User: How does a nanobody grip a site where charged side chains lie among small nonpolar residues and exposed backbone? The target is the plant protein inhibitor of trypsin and Hageman factor.

Target: MTTCPDGKSSWPELVGVHGEAAAAIIERENLNVKAGVVKEGTLVTTDFRCDRVRVWVDSYGIVSMAPKIG

Starting nanobody: QVQLQESGGGLVQAGGSLRLSCAASGRTFSIITMGWFRQAPGKEREFVAAILKYSGRTKYVDSVKGRFTISRDNSKNTVYLEMNSLKPEDTAVYYCGAETEENFGGNFEESVDYWGQGTQVTVSS

A model of the two together, with the target as the first chain:
Amino acid sequence: MTTCPDGKSSWPELVGVHGEAAAAIIERENLNVKAGVVKEGTLVTTDFRCDRVRVWVDSYGIVSMAPKIG
Amino acid sequence: QVQLQESGGGLVQAGGSLRLSCAASGRTFSIITMGWFRQAPGKEREFVAAILKYSGRTKYVDSVKGRFTISRDNSKNTVYLEMNSLKPEDTAVYYCGAETEENFGGNFEESVDYWGQGTQVTVSS
């Protein structure tokens, strides 16, 4: 079980929001994370990080799955 | 596929000011964080300042807090480093760095994917 610092770790309410706005909201709500907009299909690393939130967006730039720490 | 171009370096007297610019081009949509590093002769490159693209949150090395300010203009894909109250120990080549969507997190200095060529800052006493 990965032990991350306390704080908000998931943002299901941001599905359907424009990705850049979602990333800014995430970083405002949890000062211990860095959020990044990632286009669907991008090859990314398979590690887990407590300080990272990937904000997956569709071809329109809209958040397509609930952002979470990982 | 991101190119970074620094400008604004030069020679300045102690107590003076300089403003560095770093313009990004190419796949700039992929940028997550931009920031500044510096390397003095015979020393390792050290982190100076970073700014998050989306929130604008900033981080500084302790030795420059209160003297240096990082800022951004996302419409120009450019970050700036305002350097005030310069000291001889600030003398270094200053490098712009960028972290992108493919791999990010952790310390910015460990995640930089793209570097500029550097701009010299020399602070005389």
């Amino acid at each position: 079980m990965t032990t991350c610092p306390d704080g908000k770790s998931s943002w299901p309410e941001l599905v359907g929001v424009h990705g850049e706005a979602a990333a800014a909201i995430i970083e405002r709500e949890n000062l211990n994370v860095k959020a990044g907009v990632v286009k669907e299909g991008t090859l990314v690393t398979t590690d887990f990080r407590c300080d990272r939130v990937r904000v997956w967006v569709d071809s329109y730039g809209i958040v397509s799955m609930a952002p979470k720490i990982g | 596929q991101v190119q970074l171009q620094e400008s604004g370096g030069g020679l300045v007297q102690a107590g003076g000011s300089l403003r560095l610019s770093c313009a990004a081009s190419g796949r700039t949509f992929s940028i997550i964080t931009m920031g500044w590093f510096r390397q003095a002769p015979g020393k390792e490159r050290e982190f100076v300042a970073a700014i998050l693209k989306y929130s604008g949150r900033t981080k500084y090395v302790d030795s420059v807090k209160g003297r240096f300010t990082i800022s951004r203009d996302n419409s120009k894909n450019t970050v700036y480093l305002e350097m005030n109250s310069l000291k001889p120990e600030d003398t270094a080549v200053y490098y712009c760095g960028a972290e992108t969507e493919e791999n990010f997190g952790g310390n910015f200095e460990e995640s930089v994917d793209y570097w500029g060529q550097g701009t010299q800052v020399t602070v005389s006493s």

Reply: It has to fit a helix, strands and loops while finding partners for the polar groups it covers. Numbering runs sequentially along each chain, with no antibody scheme. All structures and binding effects here are predictions from modelled interfaces, not measurements. Each candidate is compared with the parent, the best design so far.

User: Is predicted binding lower or higher after the binder mutations phenylalanine 104 to tyrosine and glycine 106 to aspartate?

Reply: Lower, with no reliable pose. In CDR3, Phe104 lies against the target's Lys34, Ala35, Gly36, Arg52 and Arg54, while the Gly106 backbone hydrogen-bonds to the target's Asp51. An added hydroxyl may fit poorly, or the new aspartate may repel Asp51.

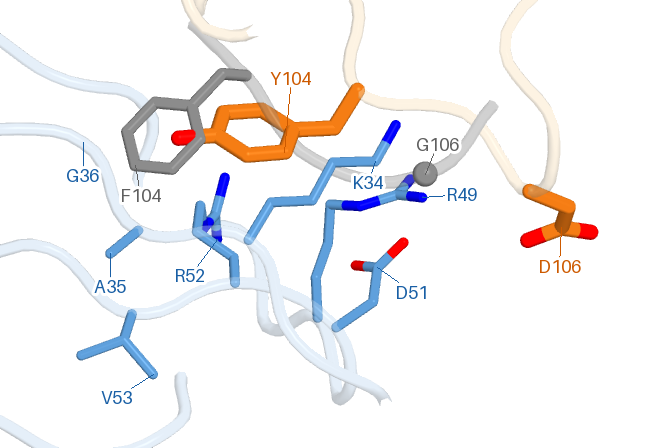
Phenylalanine 104 to tyrosine and glycine 106 to aspartate near target Lys34, Asp51 and Arg52, with old side chains gray, new ones orange and target residues blue. Only one of the repeated predictions is pictured each time, with dashes for its possible hydrogen bonds; a bond that most other predictions lack is treated as absent in the text.

User: Do tyrosine 54 to aspartate and arginine 57 to tyrosine, in CDR2, tend to improve or spoil binding?

Reply: They spoil predicted binding badly, leaving the pose uncertain. Tyr54 covers the target's Glu20, Ala23, Ala24 and Val37; Arg57 hydrogen-bonds to the target backbone at Glu27, Leu31 and Val33. Losing either the ring or those bonds could be responsible.

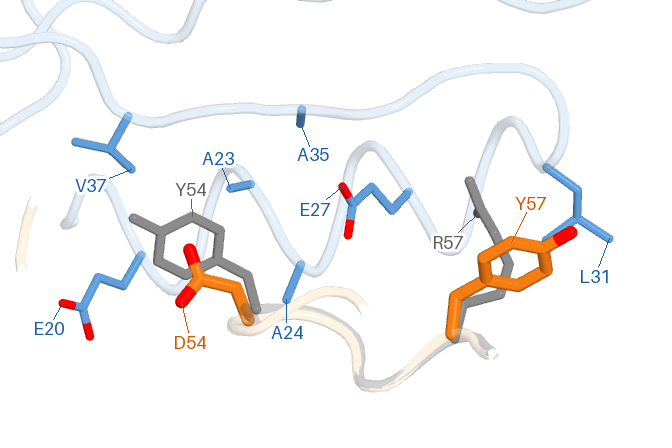
Tyrosine 54 to aspartate and arginine 57 to tyrosine, laid onto the parent's pose near target Glu20, Glu27 and Leu31.

User: True or false: serine 55 to glycine changes binding very little.

Reply: False; predicted binding deteriorates, and no pose is dependable. Ser55 hydrogen-bonds to the target's Glu27 through both backbone and side chain. Glycine has no hydroxyl and may also loosen the loop.

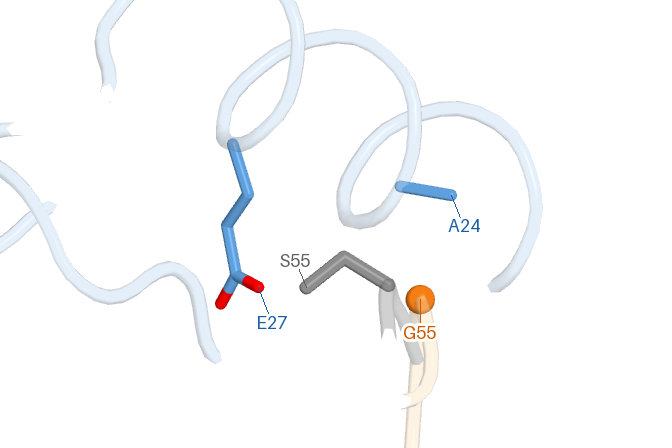
Serine 55 to glycine beside target Ala24 and Glu27.

User: Is binding lower or higher after serine 55 to asparagine?

Reply: Much lower in the prediction, without a settled pose. Asparagine can donate hydrogen bonds too, but its larger amide probably cannot match serine's close fit against Glu27.

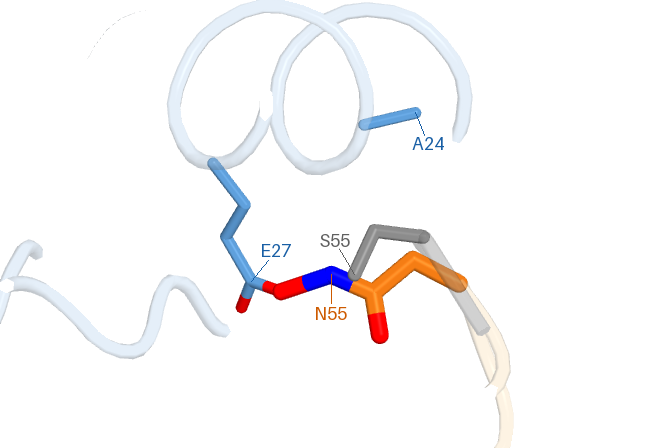
Serine 55 to asparagine beside target Ala24 and Glu27.

User: Does isoleucine 32 to glutamate, in CDR1, improve or spoil binding?

Reply: It improves predicted binding, making this the new parent. Ile32 rests on the target's Lys34 and Gly36. Glu32 keeps the Gly36 contact and hydrogen-bonds to the Val37 backbone, which isoleucine's side chain cannot do. Elsewhere, the binder's Tyr54 reaches Gly36, Glu101 bonds to the target's Lys39 backbone, and Glu102 meets its Thr42.

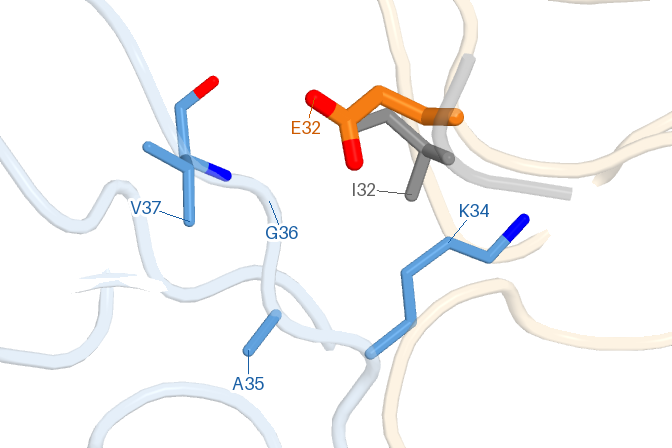
Isoleucine 32 to glutamate along target Lys34 to Val37.

User: True or false: tyrosine 54 to isoleucine with serine 55 to alanine changes little.

Reply: False; modelled binding deteriorates sharply, and the placement is unreliable. The pair removes both the flat ring over the target's helix and the hydroxyl serving Glu27, so their costs cannot be separated.

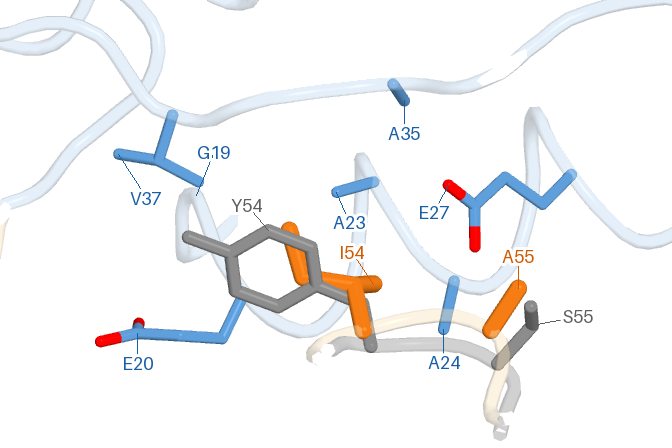
Tyrosine 54 to isoleucine and serine 55 to alanine, laid onto the parent's pose near target Ala23, Ala24 and Glu27.

User: Is binding lower or higher after tyrosine 54 to phenylalanine with phenylalanine 104 to leucine?

Reply: Far lower, as predicted without a clear pose. Position 54 loses its hydroxyl, and position 104 loses the ring lying across the target's strands. Both changes look conservative, yet at least one seems costly.

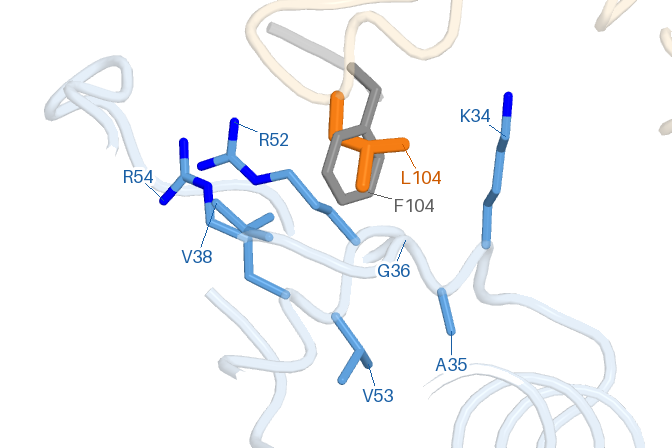
Phenylalanine 104 to leucine near target Lys34, Gly36, Arg52 and Arg54.

User: Does glycine 105 to serine improve or spoil binding?

Reply: It spoils computed binding considerably. The Gly105 backbone bond to the target's Lys34 gives way to a serine contact with its Arg49. The binder's Glu101 and Glu102 also lose their bonds to the backbone of Lys39 and Thr45, suggesting that CDR3 shifts.

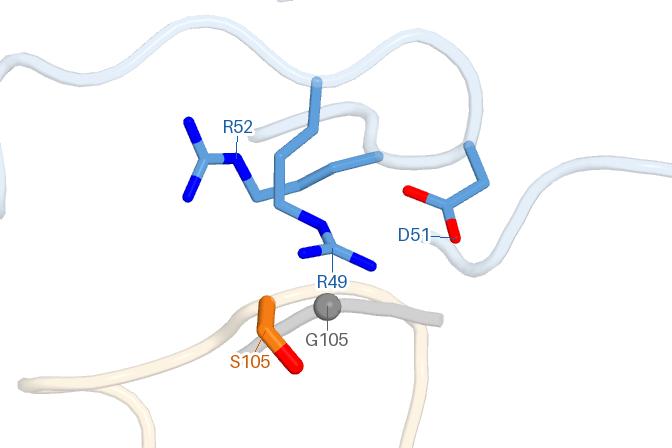
Glycine 105 to serine near target Arg49, Asp51 and Arg52.

User: True or false: leucine 52 to arginine with glycine 106 to glutamate changes little.

Reply: False; predicted binding deteriorates greatly. Leu52 lies between the target's Glu27 and Lys34. Arginine there gains a salt bridge to Glu27 and a bond to the Val33 backbone, but brings positive charge close to Lys34. Glu106 keeps the backbone bond to Asp51 while placing acid beside acid. The binder's Ser55 and Phe104 lose backbone bonds too. Repulsion plausibly outweighs the gains.

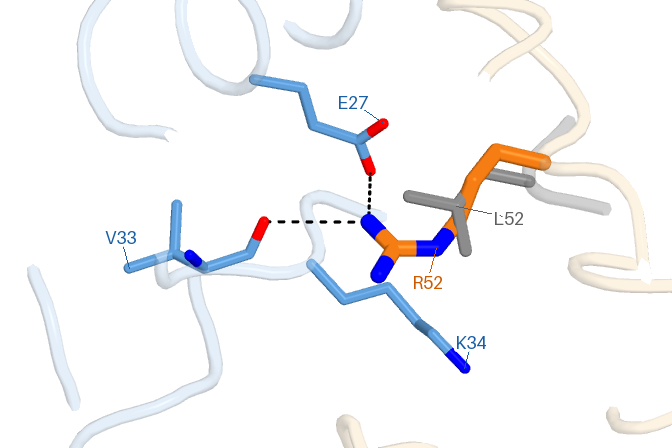
Leucine 52 to arginine near target Glu27, Val33 and Lys34.

User: Is binding lower or higher after arginine 57 to asparagine with glutamate 102 to methionine?

Reply: Much lower by prediction, with the docking unresolved. Asparagine is probably too short for the target backbone that Arg57 reaches. Methionine also replaces a residue that rests on Thr42 and pairs backbone to backbone with Thr45, so either mutation may matter.

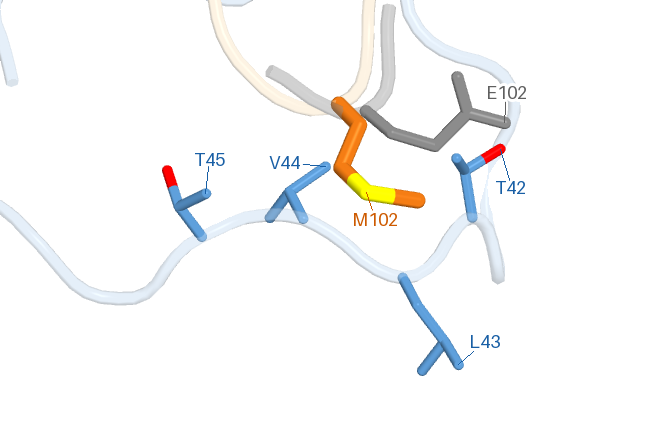
Glutamate 102 to methionine along target Thr42 to Thr45.

User: Does arginine 57 to leucine alone improve or spoil binding?

Reply: It spoils modelled binding severely. Leucine only grazes the target's Leu31 and cannot bond to the backbone of Glu27 or Val33. Arginine's long reach and hydrogen-bond donors appear well suited to the carbonyls exposed where a helix ends.

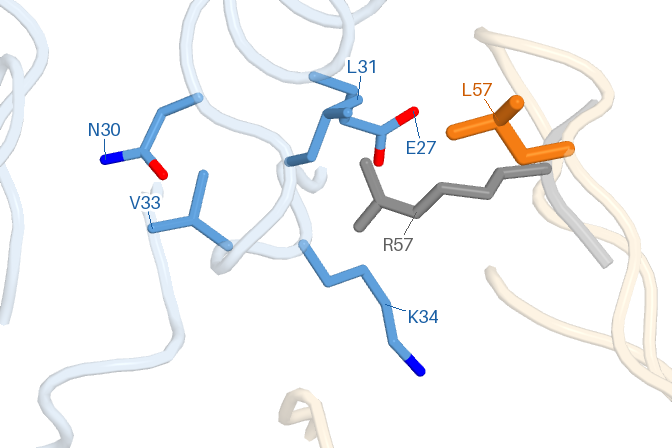
Arginine 57 to leucine near target Glu27, Leu31 and Val33.

User: True or false: tyrosine 54 to histidine changes little.

Reply: False; predicted binding falls steeply, and no convincing pose emerges. Histidine's smaller, more polar ring probably covers the target's Ala23, Ala24 and Val37 less well.

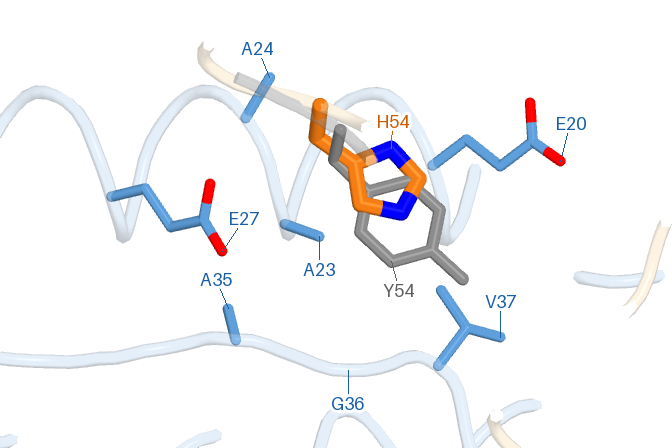
Tyrosine 54 to histidine near target Glu20, Ala23, Ala24 and Val37.

User: Is binding lower or higher after phenylalanine 104 to serine?

Reply: Far lower in the model, which finds no trustworthy pose. Serine could in principle keep the backbone bond to the target's Arg52, but cannot span the surface from Lys34 to Arg54. The ring's packing seems central.

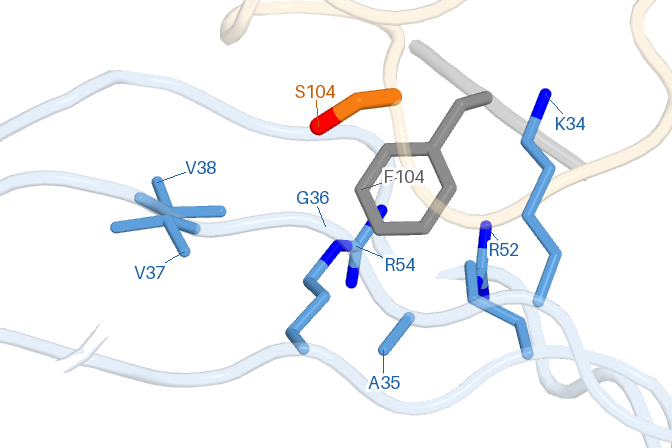
Phenylalanine 104 to serine near target Lys34, Gly36, Arg52 and Arg54.

User: Does glutamate 32 to aspartate improve or spoil binding?

Reply: It spoils predicted binding. Aspartate keeps the charge but merely brushes the target's strand and loses the Val37 backbone bond. Being one carbon shorter, it apparently cannot reach.

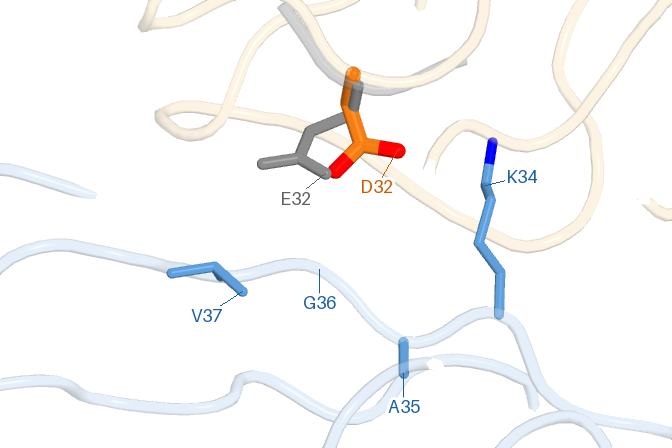
Glutamate 32 to aspartate along target Lys34 to Val37.

User: True or false: glutamate 102 to aspartate changes little.

Reply: False; computed binding deteriorates heavily, and the pose is in doubt. The shorter side chain may lose its seat on the target's Thr42 or disturb the backbone pairing with Thr45.

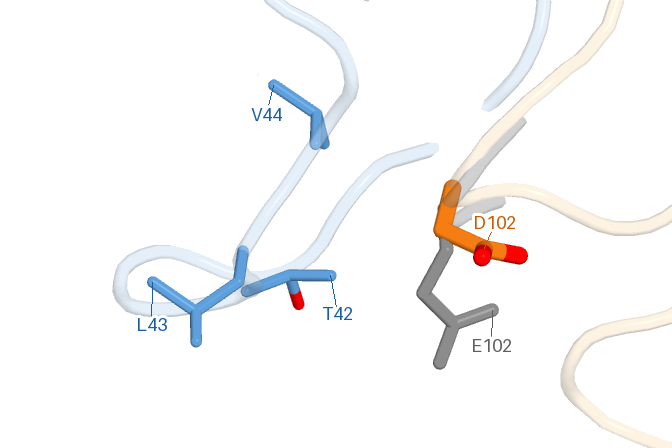
Glutamate 102 to aspartate near target Thr42, Leu43 and Val44.

User: Is binding lower or higher after leucine 52 to methionine with glycine 105 to serine?

Reply: Higher by prediction, and both mutations enter the parent. Met52 keeps leucine's contact with the target's Lys34, though here not with Glu27. Ser105 again trades the Lys34 bond for contact with Arg49. Now the binder's Phe104 also reaches Val38, Gly106 pairs with the Asp51 backbone, and Glu110 forms a salt bridge with Arg49. Ser105 alone does badly, so Met52 changes its context, though the contacts do not show how. Met52 alone is untested.

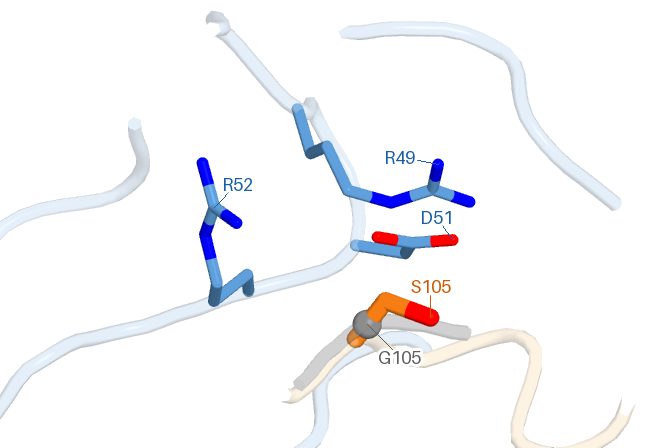
Glycine 105 to serine near target Arg49, Asp51 and Arg52.

User: Does asparagine 103 to serine improve or spoil binding?

Reply: It improves predicted binding, and this candidate becomes the parent. Asn103 sits against the target's Thr45, whereas serine hardly meets it. The contacts do not explain the gain.

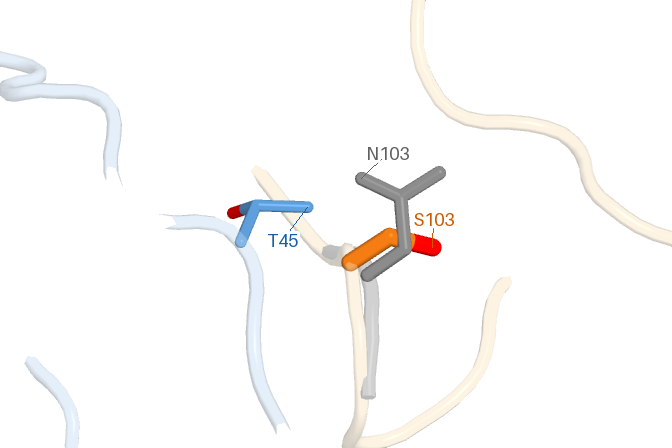
Asparagine 103 to serine beside target Thr45.

User: True or false: arginine 57 to valine changes little.

Reply: False; modelled binding drops sharply, with no secure pose. Like leucine, valine offers no side-chain donors for the target backbone at Glu27, Leu31 and Val33.

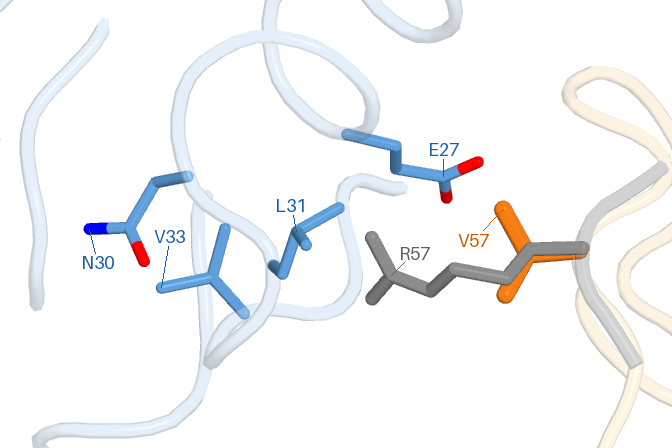
Arginine 57 to valine, laid onto the parent's pose near target Glu27, Leu31 and Val33.

User: Which design comes out best, and what does this target want?

Reply: The best carries isoleucine 32 to glutamate, leucine 52 to methionine, asparagine 103 to serine and glycine 105 to serine. Its predicted binding is far better than the start's, with a confidently modelled interface.

Final nanobody: QVQLQESGGGLVQAGGSLRLSCAASGRTFSIETMGWFRQAPGKEREFVAAIMKYSGRTKYVDSVKGRFTISRDNSKNTVYLEMNSLKPEDTAVYYCGAETEESFSGNFEESVDYWGQGTQVTVSS

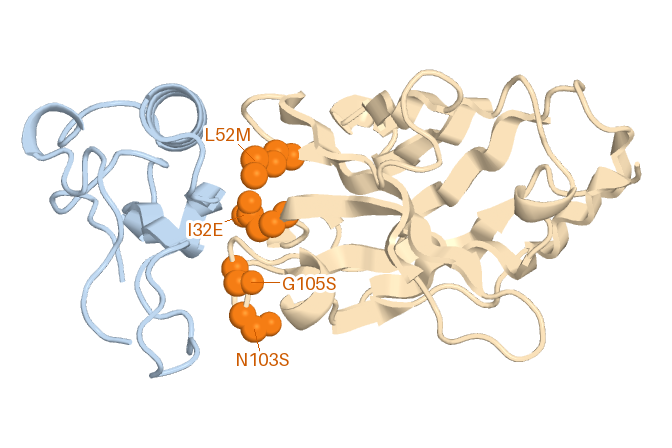
The final complex, with the target pale blue, the binder pale orange and side chains that differ from the start as orange spheres.

The predictions favor broad rings at two binder positions: Tyr54 over the target's helix and Phe104 across its strands. They also favor polar groups with the right reach: Arg57 for the backbone at the helix end, small Ser55 for Glu27, and Glu32 for the Val37 backbone and, in the final model, a salt bridge with Lys34.

In CDR3 they favor Glu102 along the target's Thr42 and Thr45, serine at 103, and Gly106 bonding to Asp51. Ser105 is favored only alongside Met52, which lies uncharged between Glu27 and Lys34 in the final model.

They argue against shrinking the rings, shortening Glu32 or Glu102, and replacing Ser55 or Arg57. Like charges beside the target's Lys34 or Asp51 also look risky, though that evidence comes only from paired mutations.